# A nanobody against a cytokinin riboside 5'-monophosphate phosphoribohydrolase

The target, a cytokinin riboside 5'-monophosphate phosphoribohydrolase from Veillonellaceae: MTQPKTITVYCGSRPGKRKEYAQFAAEFGSRLGREGYAMLFGGGRLGLMGVTADAALAAGATVTGIIPEVFVDKEQAHTGVSHLEVVKDMNVRKKKLIQLGDAFVILPGGFGTLEEFADTADWIHIYQQSNRPVIVANICGLYDPLKTLIRTYMEEGFMDRDEWSNLHFCTTSDQIFSILRESLTDGDVK

The starting binder, a nanobody of 118 residues: QVQLQESGGGLVQAGGSLRLSCAASGTTSDIWGAGWYRQAPGKEREFVATIYLEVVILYADSVKGRFTISRDNAKNTVYLQMNSLKPEDTAVYYCAVTFEDDVDRDYWGQGTQVTVSS

The two are predicted to dock like this:
Amino acid sequence: MTQPKTITVYCGSRPGKRKEYAQFAAEFGSRLGREGYAMLFGGGRLGLMGVTADAALAAGATVTGIIPEVFVDKEQAHTGVSHLEVVKDMNVRKKKLIQLGDAFVILPGGFGTLEEFADTADWIHIYQQSNRPVIVANICGLYDPLKTLIRTYMEEGFMDRDEWSNLHFCTTSDQIFSILRESLTDGDVK
Amino acid sequence: QVQLQESGGGLVQAGGSLRLSCAASGTTSDIWGAGWYRQAPGKEREFVATIYLEVVILYADSVKGRFTISRDNAKNTVYLQMNSLKPEDTAVYYCAVTFEDDVDRDYWGQGTQVTVSS
């Protein structure tokens, strides 16, 4: 395969309280472009979505946004991305973000980002696609409670650790890109 | 109501300079993030430069070293200094601003024409 691997990025439409969130989003987006990946995301310009997309664009990445019709009307669409696809509703957006990504990175965000994580992780598990990594960027400990909850699911027998080897919690971009390189080799089938 | 007033566009010879301004009025909030985008005839809108929290400053490869984005928080104004202008820089330039007190809304200017003659 000569096409760049596509990384679906989920993150907040708000910046969050700590400047470290935007700093990491920019670092991640820039590195995503430098390492030759394409970026796929929700298509908004607000918050960390905009920071990550702008950083990837500045580093030469192809950035594709998928945005519901209602958000375009409120001028939330990132019209500066490489490709912007307008879809009818959130369900079409969510499906495309999952289906078109080779890997998934969850940056800081709120409840909508959590929903996207859960939907993606469950989809990949149900369809037995464990060759597609799902990586949570646990910046400033934001996702410590989520990590604990998942551990509890495993301890209580609702998740089998061996069936979830594609789920990763990381605290640095080095850890994330190490996983991406190991998981996303040329010629592999998703 | 929040309004963005873009200014500083115009006609300039290749190699010249222009300074675009995007002044925000109708708010007392500081700027969280701002950027400049451009659209040439027959082309899609493209990213030019953004500034977030004064700590993240990003440029498209095509303008690095020639353009400088900055902001003046006291005036709620964003600037784009454009040096060494090329005919390829000819476009309508748009500013976009997000404010700290309303991070759920992005404001856009109506655009200012920049024309670079050879």

The site combined helical surface, including the target's A26, V51, D54, A55 and A58, with loops carrying R14, P15, R45, L46 and H78 to G80. The nanobody's CDR2 and neighboring framework lay against the helices, while CDR3 reached the target's R14 and R45. Both chains are numbered sequentially, without an antibody numbering scheme, and each has an R45.

All structures and binding outcomes here were computed, and none was measured. Each design was made from the baseline, the best design up to that point, and compared with it.

## The helical face and the arginine loops

The double mutation T50H/D104M was strongly disfavored by the calculation. In the starting nanobody, T50 of CDR2 had hydrogen-bonded to the target's D54, and D104 of CDR3 had formed a salt bridge with the target's R14. Histidine is much bulkier than threonine and methionine is uncharged, so either could have been responsible. The design had no reliable pose, and the blame could not be divided.

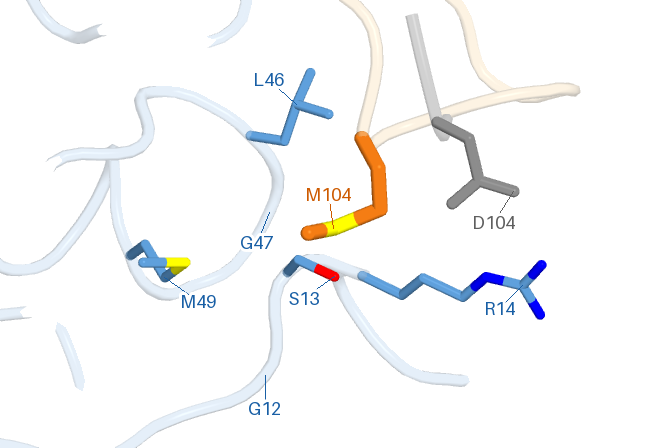
D104M, laid onto the earlier design's pose near target S13, R14, L46 and G47, with the old side chain gray, the new one orange and target residues blue. Each close-up shows one of several predicted models, with close polar atoms joined by dashes; the text goes by what most predictions agree on, which may be fewer bonds.

A34G, in CDR1, scored below the baseline. The alanine had only grazed the target's R45, and the mutant could not be placed with confidence. So slight a contact explains little, though the methyl group may have helped support the nanobody's own structure.

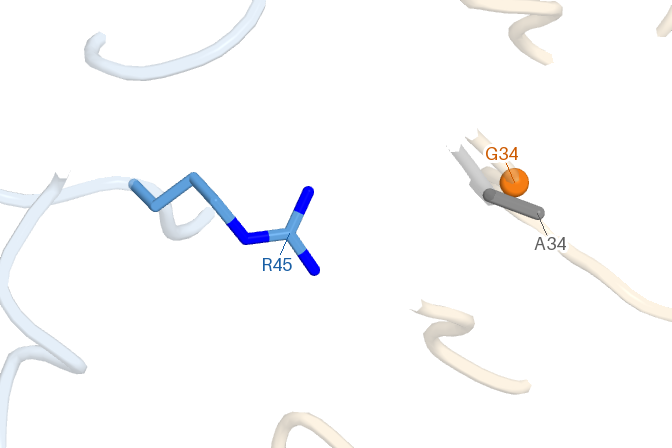
A34G beside the target's R45.

With D104L alone, computed binding fell sharply, and no dependable complex emerged. Leucine is close to aspartate in shape but cannot pair with the target's R14, which suggests that the charge mattered. Changing this position was enough for a large loss even with T50 intact.

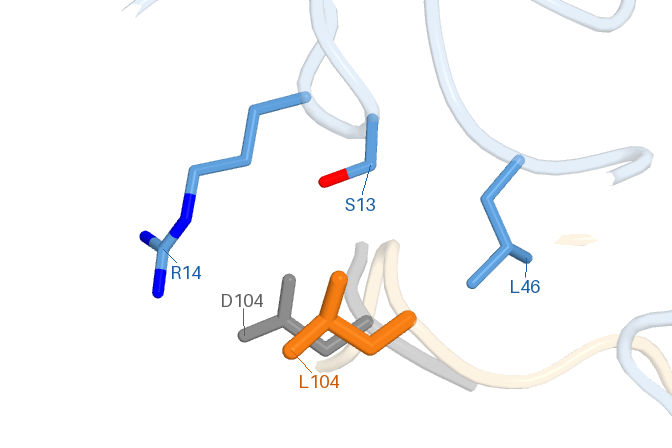
D104L with target S13, R14 and L46.

A34S was also expected to hurt. Serine added a hydroxyl to the small side chain at the fringe of the target's R45, and the binding mode became uncertain. With glycine also disfavored, the position seemed to prefer a small nonpolar group, for reasons the contacts did not reveal.

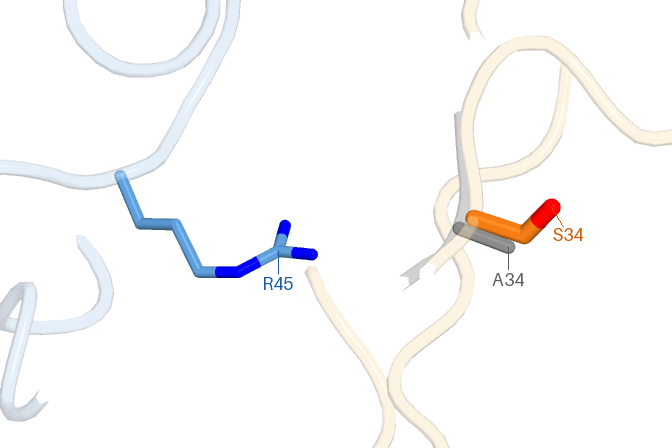
A34S beside the target's R45.

L58Y scored far below the baseline. The CDR2 leucine had rested against the target's D54, A55 and A58, where short alanine side chains leave a shallow helical surface. A longer, rigid tyrosine plausibly did not fit at such close range, although there was no trustworthy pose to confirm a clash.

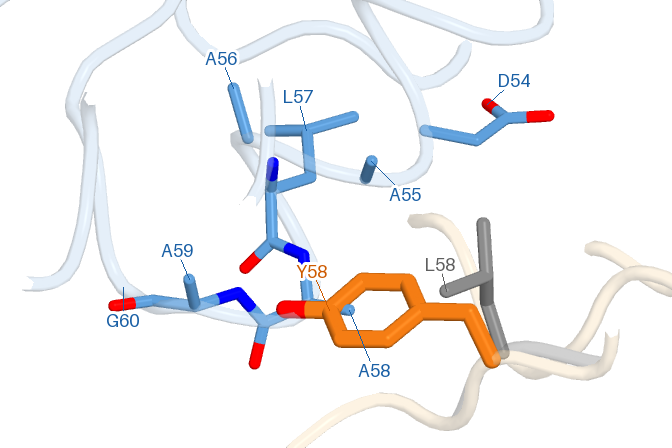
L58Y, laid onto the earlier design's pose, against target residues D54 to G60.

Computed binding went down with V103S. The CDR3 valine had lain against the target's R14 and P15, whose aliphatic stalk and ring offer a small nonpolar patch. Serine would cover less of it and bring a hydroxyl in need of a partner. That is a likely explanation, but the mutant's placement was unresolved.

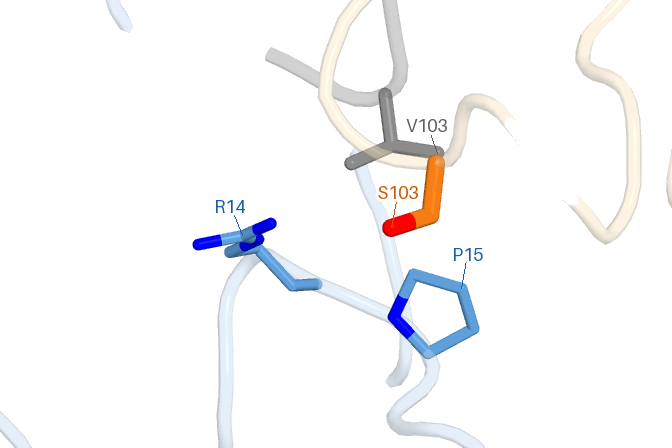
V103S with target R14 and P15.

The calculation disfavored D104S, though less severely than the leucine. Serine is polar but too short and neutral to reproduce the salt bridge to the target's R14, and again no convincing pose was found. Polarity alone apparently could not stand in for the carboxylate.

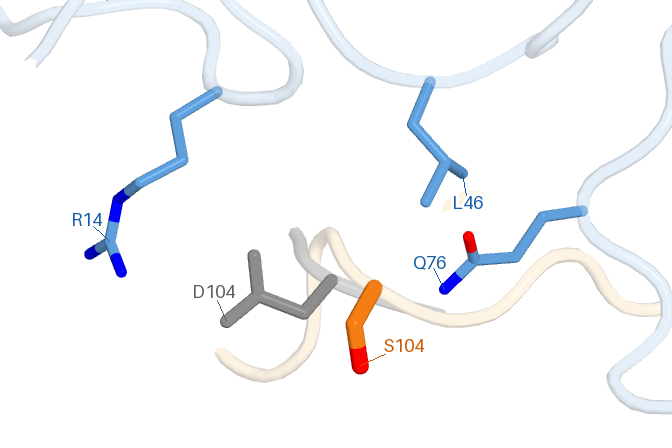
D104S with target R14, L46 and Q76.

V103F scored below the baseline too. Phenylalanine offered more nonpolar surface than valine to the target's R14 and P15, yet the complex was poorly defined. Taken with the serine, this suggested that the patch needed a side chain of the right size as well as a hydrophobic one.

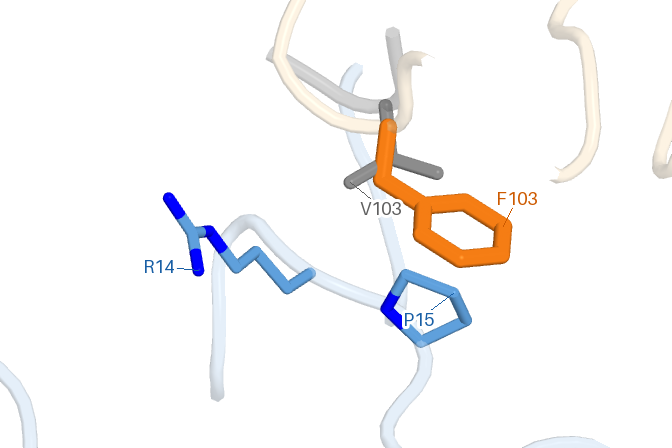
V103F with target R14 and P15.

D106E was expected to hurt binding. The CDR3 aspartate had formed a salt bridge with the target's R45 and pressed against both that residue and L46. Glutamate kept the charge and added a methylene, but gave no clear pose, so a negative charge here was evidently not sufficient.

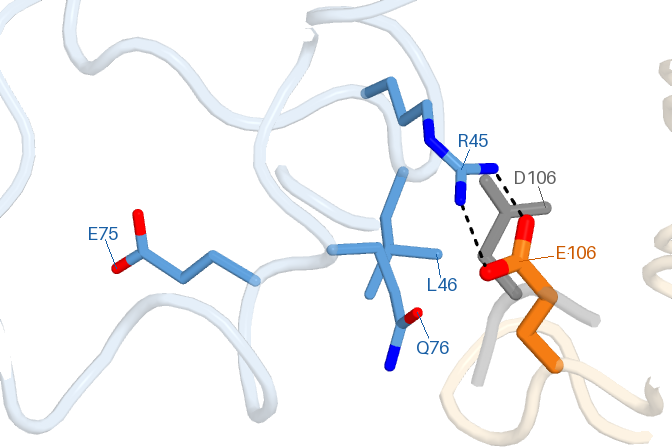
D106E among target R45, L46, E75 and Q76.

D106A likewise lowered computed binding. Trimming the side chain to a methyl removed any possibility of pairing with the target's R45. The mutant's position on the target was uncertain, so it was unclear whether the lost charge was the cause.

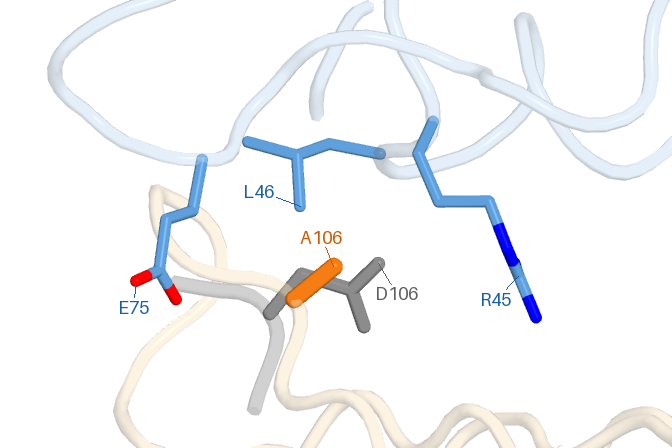
D106A with target R45, L46 and E75.

G35E, in CDR1, was heavily disfavored. The glycine had made only glancing contact with the target's R45. A glutamate might in principle pair with that arginine, but it would need room where there had been no side chain, and the target's acidic D54 was also nearby. Crowding or repulsion could account for the loss; no credible pose was available to distinguish them.

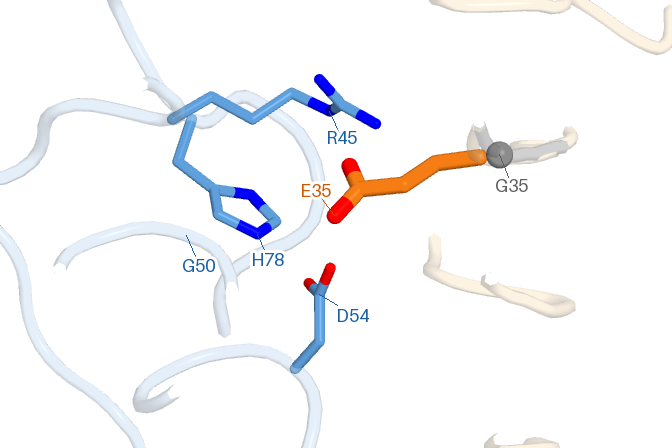
G35E, laid onto the earlier design's pose, with target R45, G50, D54 and H78.

With D106G, computed binding went up, and this design became the baseline. The salt bridge to the target's R45 was gone, and the glycine merely brushed R45, L46 and Q76. Elsewhere, the nanobody's L53 came against the target's K19, while the nanobody's own R45 lost its hydrogen bond to the target's T79.

The local contacts did not explain the gain. Since alanine had also removed the charge and fared worse, the benefit may have come from something particular to glycine, such as backbone freedom that let CDR3 and the rest of the nanobody settle differently.

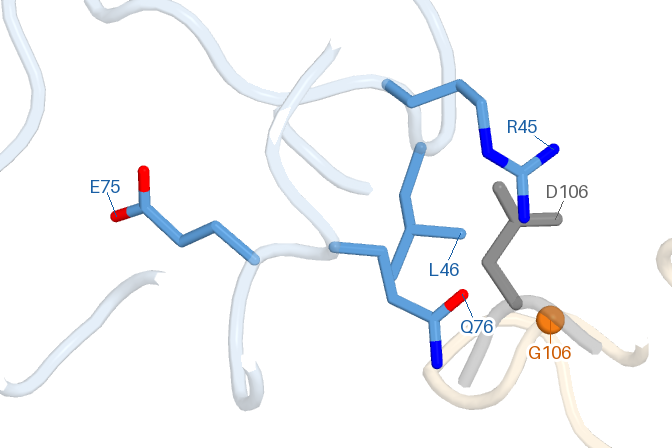
D106G among target R45, L46, E75 and Q76.

D104L, now made alongside G106, scored below the new baseline. This time the leucine could be seen lying against the target's S13 and R14, with the salt bridge absent. Nonpolar contact apparently did not repay the lost ion pair, consistent with every earlier replacement of D104.

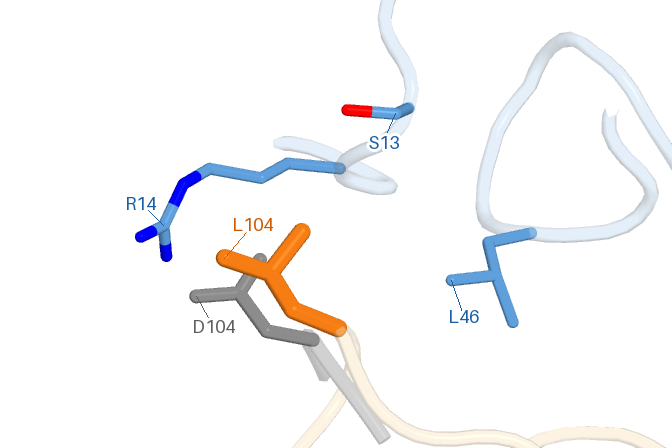
D104L against target S13, R14 and L46.

The conservative pair V103I/R105K was disfavored by the calculation. Isoleucine met the target's R14 and P15 as valine had, and lysine, like the arginine before it, hardly reached the target's L46. With the partners unchanged, the contacts gave no reason for the decline, and neither mutation could be singled out. The baseline kept V103 and R105.

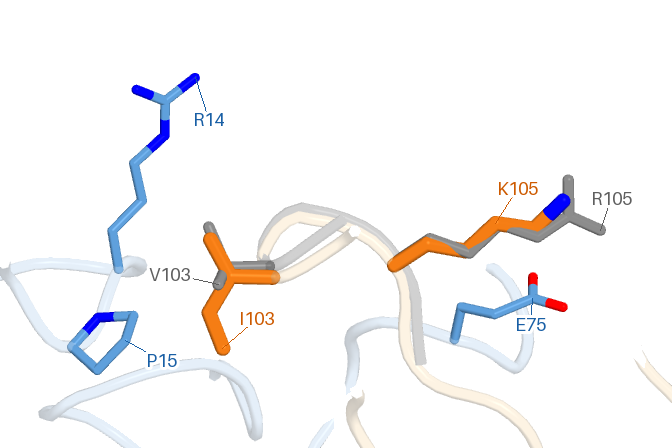
V103I/R105K with target R14, P15 and E75.

## CDR2 along the helices and CDR3 at the loop backbone

V56I raised computed binding substantially and was carried forward. The CDR2 valine had touched the target's A26, whereas isoleucine extended along the same helix to A22 and Q23 as well. A22 and A26 lie about a turn apart on one face, and their small side chains leave room for a hydrophobic partner. The extra carbon probably filled that space while preserving valine's branched shape.

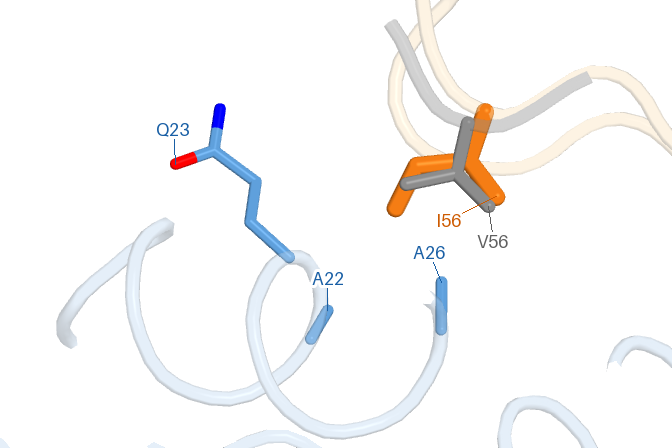
V56I against target A22, Q23 and A26.

Next door, V55D was expected to help, and it joined the baseline. Valine had scarcely contacted the target's Q23, but aspartate accepted a hydrogen bond from it. A glutamine amide is a natural partner for a carboxylate, and a polar residue may also have suited this lightly engaged position better than a hydrophobic one.

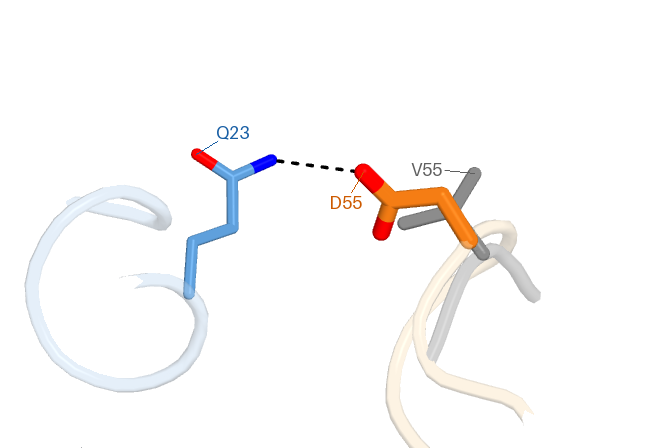
V55D beside the target's Q23.

Y52W/T98Q scored above that baseline, and both mutations were kept. In CDR2, Y52 had lain against the target's V51 and D54 and hydrogen-bonded to D54. Tryptophan gave up that bond and covered G50 and V51, where the glycine leaves space for a broad ring. In CDR3, T98 had been at the limit of contact with the target's R45 and L46. The longer glutamine hydrogen-bonded to the backbone of R45 and G47 and leaned on L46.

Either mutation could have supplied the gain, since neither was tried alone. The nanobody's D55 also lost its hydrogen bond to the target's Q23, so the improvement did not depend on keeping that bond.

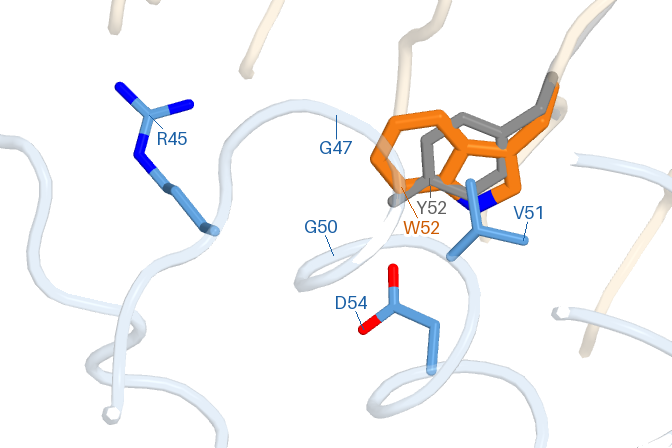
Y52W with target R45, G47, G50, V51 and D54.

## The assembled interface

The best design overall carried Y52W/V55D/V56I/T98Q/D106G. It scored far above the starting nanobody, and its interface was predicted with confidence.

Its sequence: QVQLQESGGGLVQAGGSLRLSCAASGTTSDIWGAGWYRQAPGKEREFVATIWLEDIILYADSVKGRFTISRDNAKNTVYLQMNSLKPEDTAVYYCAVQFEDDVDRGYWGQGTQVTVSS

Some unchanged nanobody residues had different contacts by then. Y37 hydrogen-bonded to the target's D54 instead of its R45, and W108 lay against that arginine. K64 bonded to the backbone of the target's A58, and F47 made a main-chain hydrogen bond with G80.

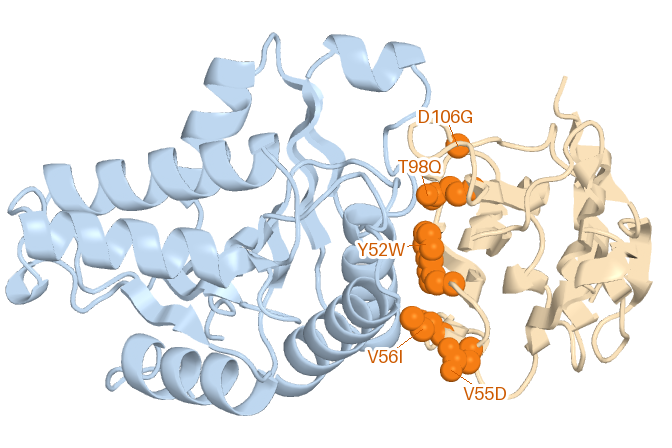
The whole final complex, with the target pale blue, the binder pale orange and the side chains that differ from the start as orange spheres.

## What this target wants from a binder

On the helices, the predictions favor closely fitted nonpolar side chains. The clearest case is the binder's I56 along the target's A22, Q23 and A26. L58 suits the shallow surface at A55 and A58, where tyrosine was strongly disfavored. W32, F47, W52 and L53 complete this packing, while T50 and Y37 give the target's D54 hydroxyl partners. At binder position 55, beside Q23, aspartate is preferred to valine, though its hydrogen bond did not persist.

On the loops, the predictions favor aspartate at binder position 104 to pair with the target's R14, and a compact valine at 103 against R14 and P15. The target's R45 does not appear to need a salt bridge from position 106, where glycine outscored aspartate, and glutamate and alanine did not. Q98 offers hydrogen bonds to the backbone of that loop, although it was favored only in combination with W52.

The calculations argue against neutralizing D104, putting serine or phenylalanine at 103, replacing A34 with glycine or serine, and introducing glutamate at G35. Those last two positions made almost no contact with the target, yet changing them lowered predicted binding.